Client: The target is a Bet v I/Major latex protein domain-containing protein from Amygdaloideae: MAIGQVLHELEVNVSASQAWDLYGSLELAKLVEQALPNLIDKVELIQGDGGVGTILKVTFASGSGVHKEKFTKVDHEKRVKEVEVIEGGLVELGLSLYRVRFEIIEKVEADYSSCCCIIKTTIEFDVKEDAAPNTSSLVSIDPFKNIAEVAKTHLLNKQSLPLPRPS

The starting design is an 85-residue minibinder: GPPVRGVETPENRERYERLLRRVEELQREVRELARRIKRVNPKIEPGFMVLTSFSDLEDAEKEVEALERMVEVFRFKLERLRREQ

Here is the predicted structure of the unmutated complex.
Amino acid sequence: MAIGQVLHELEVNVSASQAWDLYGSLELAKLVEQALPNLIDKVELIQGDGGVGTILKVTFASGSGVHKEKFTKVDHEKRVKEVEVIEGGLVELGLSLYRVRFEIIEKVEADYSSCCCIIKTTIEFDVKEDAAPNTSSLVSIDPFKNIAEVAKTHLLNKQSLPLPRPS
Amino acid sequence: GPPVRGVETPENRERYERLLRRVEELQREVRELARRIKRVNPKIEPGFMVLTSFSDLEDAEKEVEALERMVEVFRFKLERLRREQ
């Protein structure tokens, strides 16, 4: 049972479908590897194709270690993806659970424009009974804030020039 | 690039730069502790994501505090492993 949670939300002026094409696939990992080399050195596909059961090996920048993460939920209808660390990383330091949930929440404007969405990132975690004091301090949402900002820039750059909204 | 909030004055810019240097210093200490942990037990692969820039001064301050606590956690893990040998 998860006992801790931290989260971040970012509004992006792109459709939920465009944001989900990125977050709900292996494209997010490719983007992070290319755009945030000071955060992530390399992402390797160990198994799977981006669906449930996909395993990625993530090597952190600056010799900061490695972990393997598994896609435990990929729900294209609800636009929810859950990823759980299964080896290495923070689970070697006293966490019994480290799960990241990405949710793309559609915002429909009164004029029926689907021009906006919210990128919501949640980390759920649990700390082992025998872990060091302050082990929960290992959990930070800040890397995912950086990822969301890079994702926002990427998605906006892929958009053509803004079209006037119907009034 | 996007501006860092809260560093519009020279005093706050200087404080931000000090915080960035402190962040780098603490990250180096955590990496060294991780290497020591792996020398004691090579099957253990601790790891963490590094941050090198922030949206505002407050976020940089929070990261320093988080890293100081992380050093404590890594030291605890290292001491436990040494006793278990």
């Amino acid at each position: 049972m998860a006992i801790g949670q931290v989260l971040h939300e970012l509004e992006v002026n792109v459709s939920a479908s465009q944001a989900w094409d990125l977050y709900g696939s292996l494209e997010l990992a490719k983007l992070v590897e290319q755009a945030l080399p000071n955060l992530i050195d390399k992402v390797e596909l160990i198994q799977g194709d981006g669906g449930v059961g996909t395993i990625l090996k993530v090597t952190f920048a600056s010799g900061s270690g490695v972990h393997k993460e598994k896609f435990t939920k990929v729900d294209h209808e609800k636009r929810v993806k859950e990823v759980e660390v299964i080896e290495g990383g923070l689970v070697e330091l006293g966490l019994s659970l480290y799960r990241v949930r990405f949710e793309i929440i559609e915002k429909v404007e009164a004029d029926y424009s689907s021009c906006c969405c919210i990128i919501k990132t949640t980390i759920e975690f649990d700390v082992k009974e025998d872990a060091a004091p302050n082990t929960s301090s290992l959990v930070s949402i800040d890397p995912f804030k950086n990822i969301a900002e890079v994702a926002k820039t990427h998605l906006l750059n892929k958009q053509s020039l803004p079209l006037p909204r119907p009034s | 690039g996007p501006p860092v909030r809260g560093v519009e004055t020279p005093e706050n810019r200087e404080r931000y730069e000090r915080l960035l240097r402190r962040v780098e210093e603490l990250q180096r200490e955590v990496r060294e502790l991780a290497r020591r942990i792996k020398r004691v037990n090579p099957k253990i692969e601790p790891g963490f994501m590094v941050l090198t820039s922030f949206s505002d001064l407050e976020d940089a301050e929070k990261e320093v505090e988080a890293l100081e606590r992380m050093v404590e956690v890594f030291r605890f893990k290292l001491e436990r492993l040494r006793r278990e040998q």

What does the site look like?

Consultant: A binder loop lies along target Ser64 and Gly89 and reaches a hydrophobic patch around Phe60. The binder's second helix runs past target Leu93 and Leu138, with charged Asp130, Asp142 and Lys145 nearby. All structures and outcomes here are computed, and nothing is measured.

Client: The opening round changes binder Arg69 to Ala, in the second helix. What happens?

Consultant: Predicted affinity rises, and this becomes the current lead. Arg69 rests against target Asn134 and Ser137, whereas alanine only grazes them. Perhaps confining a long, charged side chain there costs more than its contacts return.

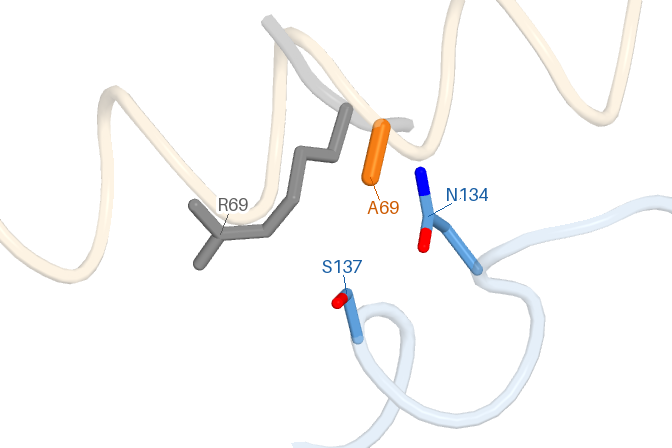
Arg69 to Ala beside target Asn134 and Ser137, with the old side chain gray, the new one orange and target residues blue. In every panel, a dashed line is a polar contact in that particular model; a bond that most other predictions lack is treated as absent in the text.

Client: And Glu45 to Arg, in the binder's loop?

Consultant: It ranks about the same, so Glu45 stays. Contact with target Val66 goes, but the hydrogen bond to Gly89 survives. That bond joins backbone to backbone, which may explain why reversing the side chain's charge matters little.

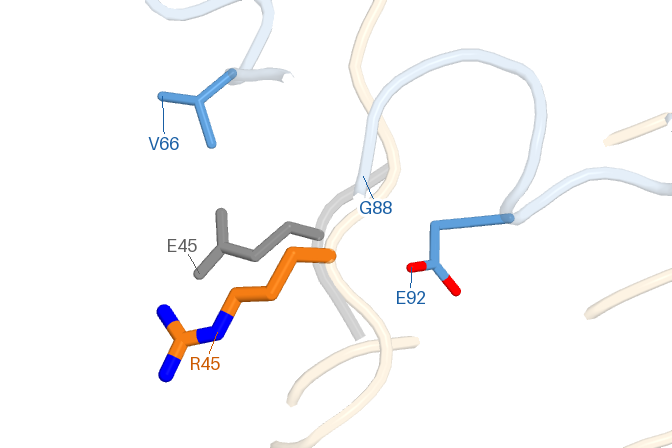
Glu45 to Arg, with target Val66, Gly88 and Glu92.

Client: What about Asp59 to Leu, in the second helix?

Consultant: Predicted binding is weaker, and the mutation is dropped. Asp59 forms a salt bridge with target Lys145, though it also sits near the like-charged Asp142. Leucine loses both interactions and merely brushes Asp142. A hydrophobic side chain seems poorly suited to this charged spot.

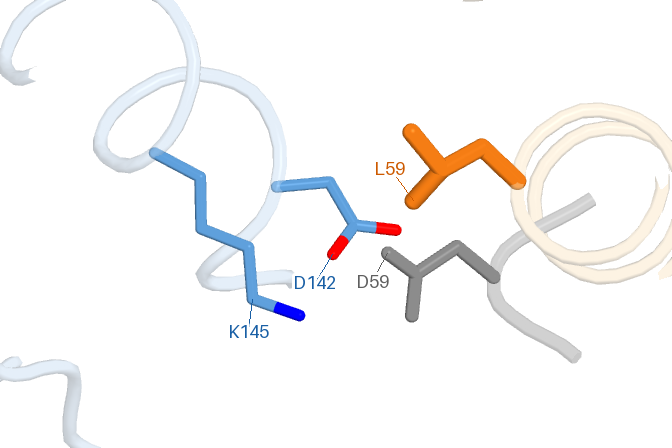
Asp59 to Leu, with target Asp142 and Lys145.

Client: And Asp59 to Glu?

Consultant: Computed binding goes up, so Glu59 joins Ala69 in the current lead. Glutamate has no persistent target contact, so losing the salt bridge cannot alone explain the leucine result. Its extra length may ease repulsion from Asp142 while keeping a looser attraction to Lys145. Binder Arg31 gains a hydrogen bond to the backbone of target Ser62, but does so with leucine too.

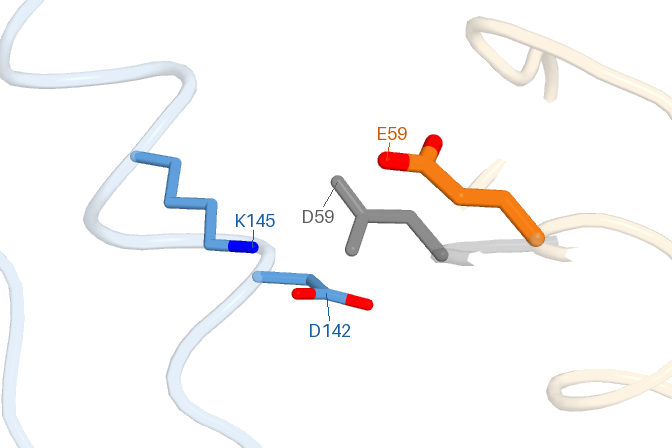
Asp59 to Glu, with target Asp142 and Lys145.

Client: How does Val50 to Leu fare in the loop?

Consultant: Predicted affinity holds steady, and Val50 is retained. Either residue only skims the target around Asn38 and Ser64. Elsewhere, binder Met49 loses contact with target Leu39, and binder Lys77 with target Glu92 and Leu93, at no evident cost.

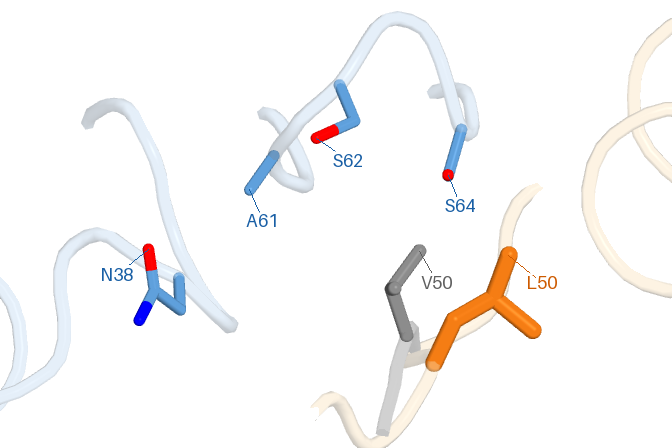
Val50 to Leu, near target Asn38, Ala61, Ser62 and Ser64.

Client: What does Ala66 to Arg do in the second helix?

Consultant: It ranks higher, and Arg66 is carried forward. Alanine scarcely reaches target Ser137, while arginine lies against Leu138 and Ser140 and hydrogen-bonds to the Leu138 backbone. The longer side chain plausibly fills unused space. The gain comes despite binder Arg31 losing its Ser62 bond and binder Lys62 approaching the like-charged target Lys145.

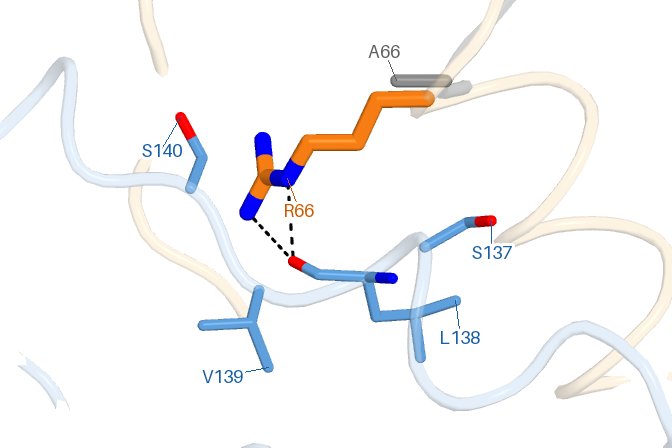
Ala66 to Arg, with target Ser137, Leu138, Val139 and Ser140.

Client: Further along that helix, what about Glu72 to Phe?

Consultant: Computed binding is essentially unchanged, so Glu72 remains. A hydrogen bond to target Asn134 gives way to contact with Pro133. Aromatic rings often sit well against proline, so this may be an even trade.

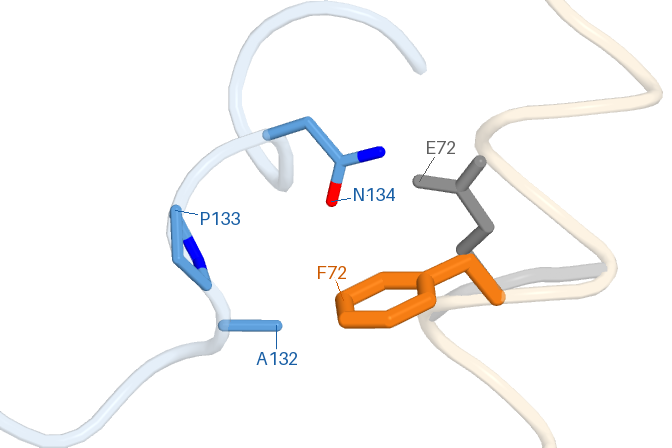
Glu72 to Phe, near target Ala132, Pro133 and Asn134.

Client: Back in the loop, what comes of Leu51 to Phe?

Consultant: Predicted affinity falls, and the current lead keeps Leu51. Leucine nestles against target Asp142 and Pro143, but phenylalanine leaves them for Leu39. Both side chains are hydrophobic, so shape is the likelier cause: the rigid ring may not fit where leucine does.

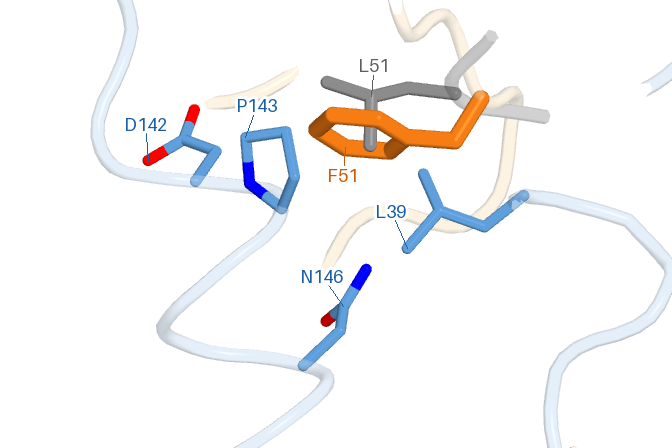
Leu51 to Phe, with target Leu39, Asp142, Pro143 and Asn146.

Client: And Phe76 to Glu, in the second helix?

Consultant: The ranking stays level, and the mutation is not kept. Phenylalanine covers target Ala131 and Ala132, while glutamate meets only Ala132. Binder Glu72 also loses its Asn134 bond, and binder Val73 gains contact with target Leu93. The ring appears dispensable.

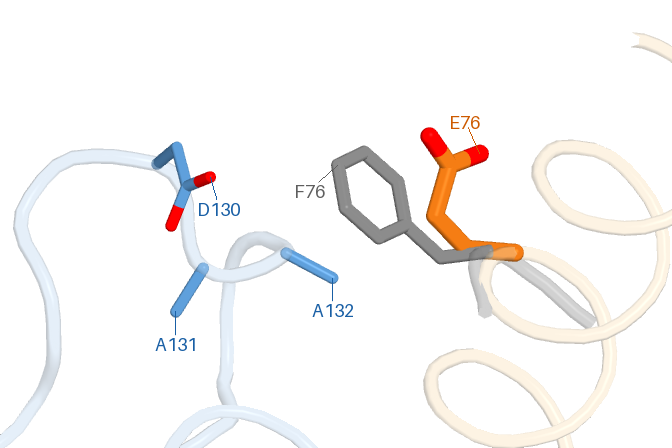
Phe76 to Glu, beside target Asp130, Ala131 and Ala132.

Client: What about Glu14 to Ala, in the first helix?

Consultant: There is no real change in predicted binding, so Glu14 stays. Neither residue makes lasting contact with the target, which fits a position away from the interface.

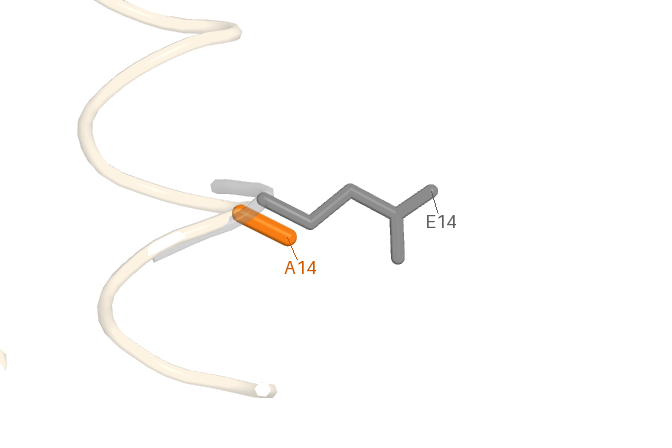
Glu14 to Ala, with no target residue close enough to draw.

Client: How does a round with binder Arg66 to Ile turn out?

Consultant: It ranks alongside the current lead, which keeps Arg66. Isoleucine gives up the hydrogen bond and the contact with target Ser140 but still leans on Leu138. This suggests that arginine's advantage over alanine comes more from reaching Leu138 than from charge or hydrogen bonding.

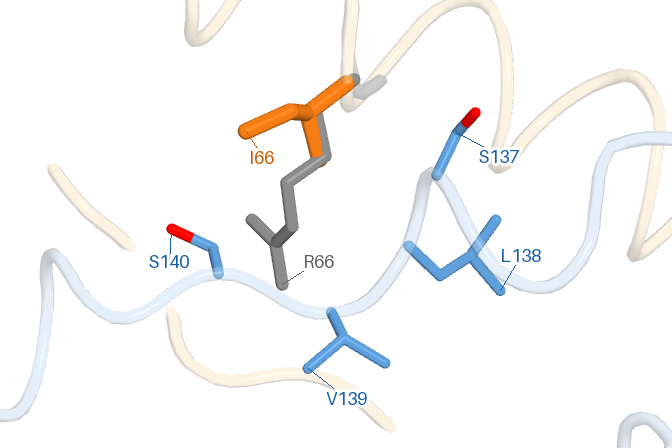
Arg66 to Ile, with target Ser137, Leu138, Val139 and Ser140.

Client: And Met49 to Asp, in the loop?

Consultant: Predicted affinity is about the same, and Met49 is retained. Methionine sits among target Leu39, Ile40, Phe60, Pro143 and Phe144, while aspartate keeps only Phe60 and Pro143. A charge in such a hydrophobic patch would normally be costly. Binder Arg31 gains contacts with target Ser62 and Gly63, but the contacts do not really explain this tolerance.

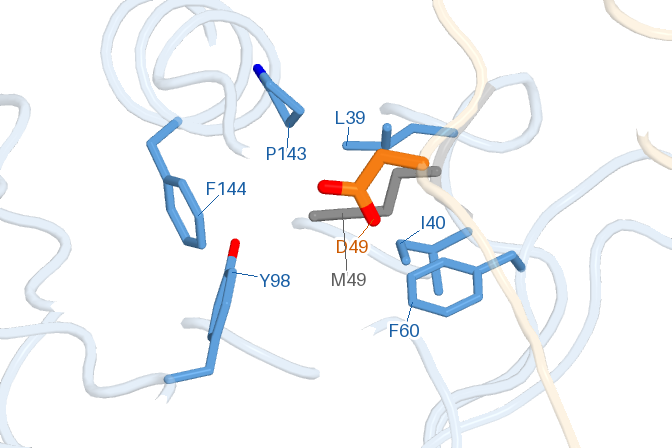
Met49 to Asp, among target Leu39, Ile40, Phe60, Tyr98, Pro143 and Phe144.

Client: What happens with Arg31 to Glu, in the first helix?

Consultant: Computed binding hardly moves, so Arg31 stays. Arginine rests on target Ser64, whereas glutamate only brushes Ser62 and Gly63. Binder Gly47 gains a backbone hydrogen bond with target Leu90, while binder Leu51 and Lys77 lose some packing, so these shifts may cancel.

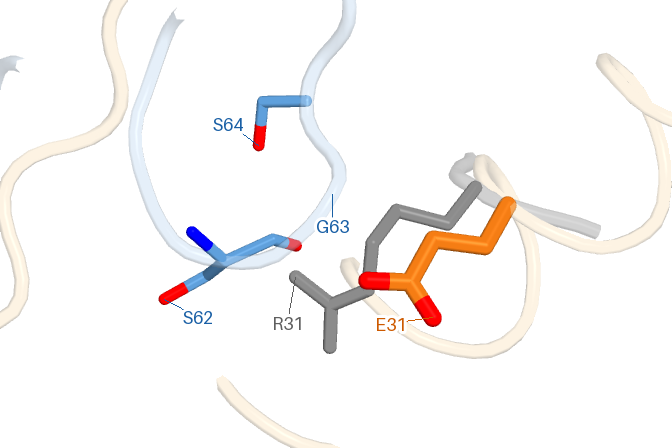
Arg31 to Glu, near target Ser62, Gly63 and Ser64.

Client: And Phe74 to Val, in the second helix?

Consultant: The two rank about equally, and Phe74 remains. Valine still reaches target Leu93, which gains contact with binder Val73 and loses it with binder Lys77. A smaller hydrophobic side chain seems sufficient here.

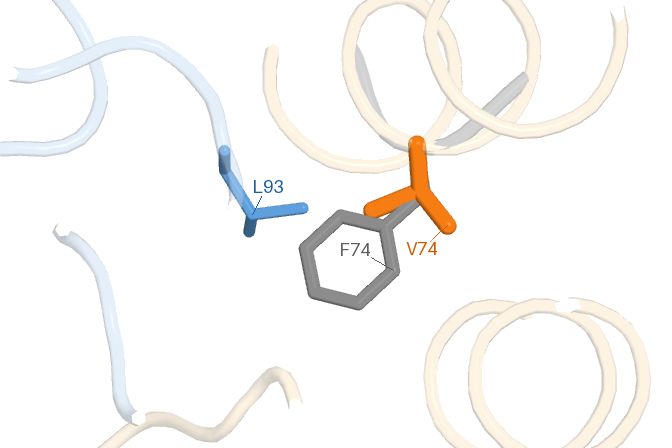
Phe74 to Val, beside target Leu93.

Client: What about binder Arg31 to Thr?

Consultant: Predicted binding is neither stronger nor weaker, leaving the current lead as it is. Like glutamate, threonine gives up target Ser64 and only skims Ser62 and Gly63, though here binder Gln27 picks up a hydrogen bond to Ser64. Positive, negative and neutral residues fare alike, so charge at position 31 appears unimportant.

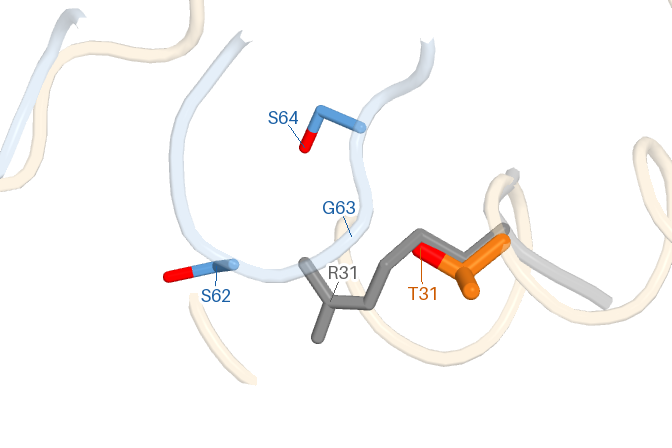
Arg31 to Thr, near target Ser62, Gly63 and Ser64.

Client: And Phe48 to Trp, in the loop?

Consultant: Predicted affinity stays level, and Phe48 is kept. Both rings lie against target Ser64, and both residues form a backbone hydrogen bond with it. Contacts shift around binder Arg31, Gly47 and Lys77, but the larger ring adds none of its own.

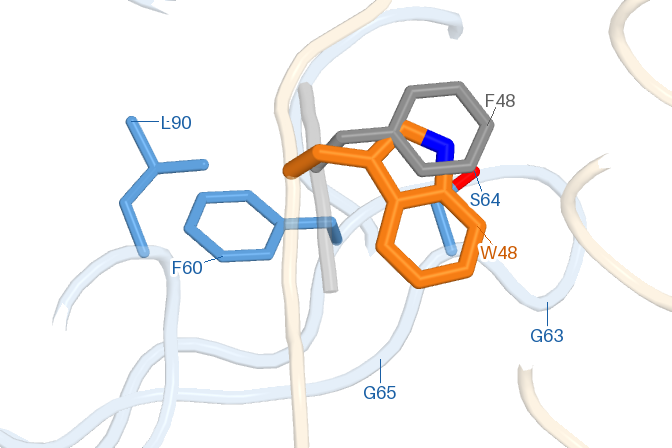
Phe48 to Trp, with target Phe60, Gly63, Ser64, Gly65 and Leu90.

Client: Which design is best overall?

Consultant: The one combining Arg69 to Ala, Asp59 to Glu and Ala66 to Arg. It ranks far higher than the start, and its interface is confidently predicted. Its sequence is: GPPVRGVETPENRERYERLLRRVEELQREVRELARRIKRVNPKIEPGFMVLTSFSDLEEAEKEVERLEAMVEVFRFKLERLRREQ

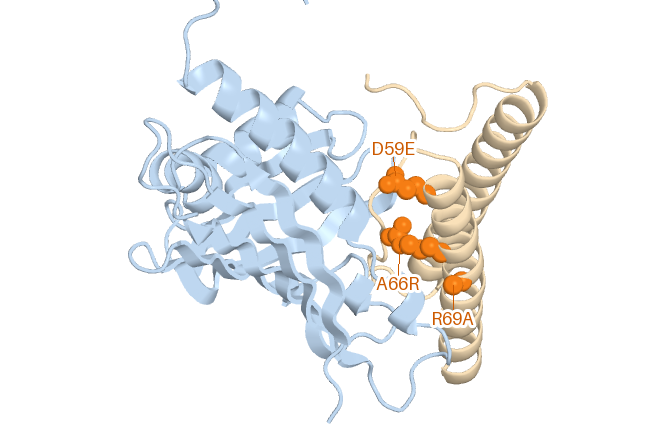
The whole final complex, with the target pale blue, the binder pale orange and side chains that differ from the start as orange spheres.

Client: So what does this target want from a binder?

Consultant: The predictions favor a loop and a helix sharing the interface. In the binder's loop, Glu45, Gly47 and Phe48 make backbone hydrogen bonds to target Gly89 or Ser64. Met49 occupies the hydrophobic patch, although aspartate is tolerated, and position 51 prefers leucine against target Asp142 and Pro143.

On the helix, they favor glutamate at 59, a side chain at 66 big enough to reach target Leu138, such as arginine or isoleucine, and a small alanine at 69. Hydrophobic binder residues Met70, Val73 and Phe74 cover target Leu138 and Leu93, and binder Arg80 pairs with target Asp130, though of these only position 74 is varied here.

Avoid leucine at 59, phenylalanine at 51, arginine at 69 and alanine at 66. Positions 14, 31, 45, 48, 50, 72, 74 and 76 accept the single mutations tried with little change in predicted binding.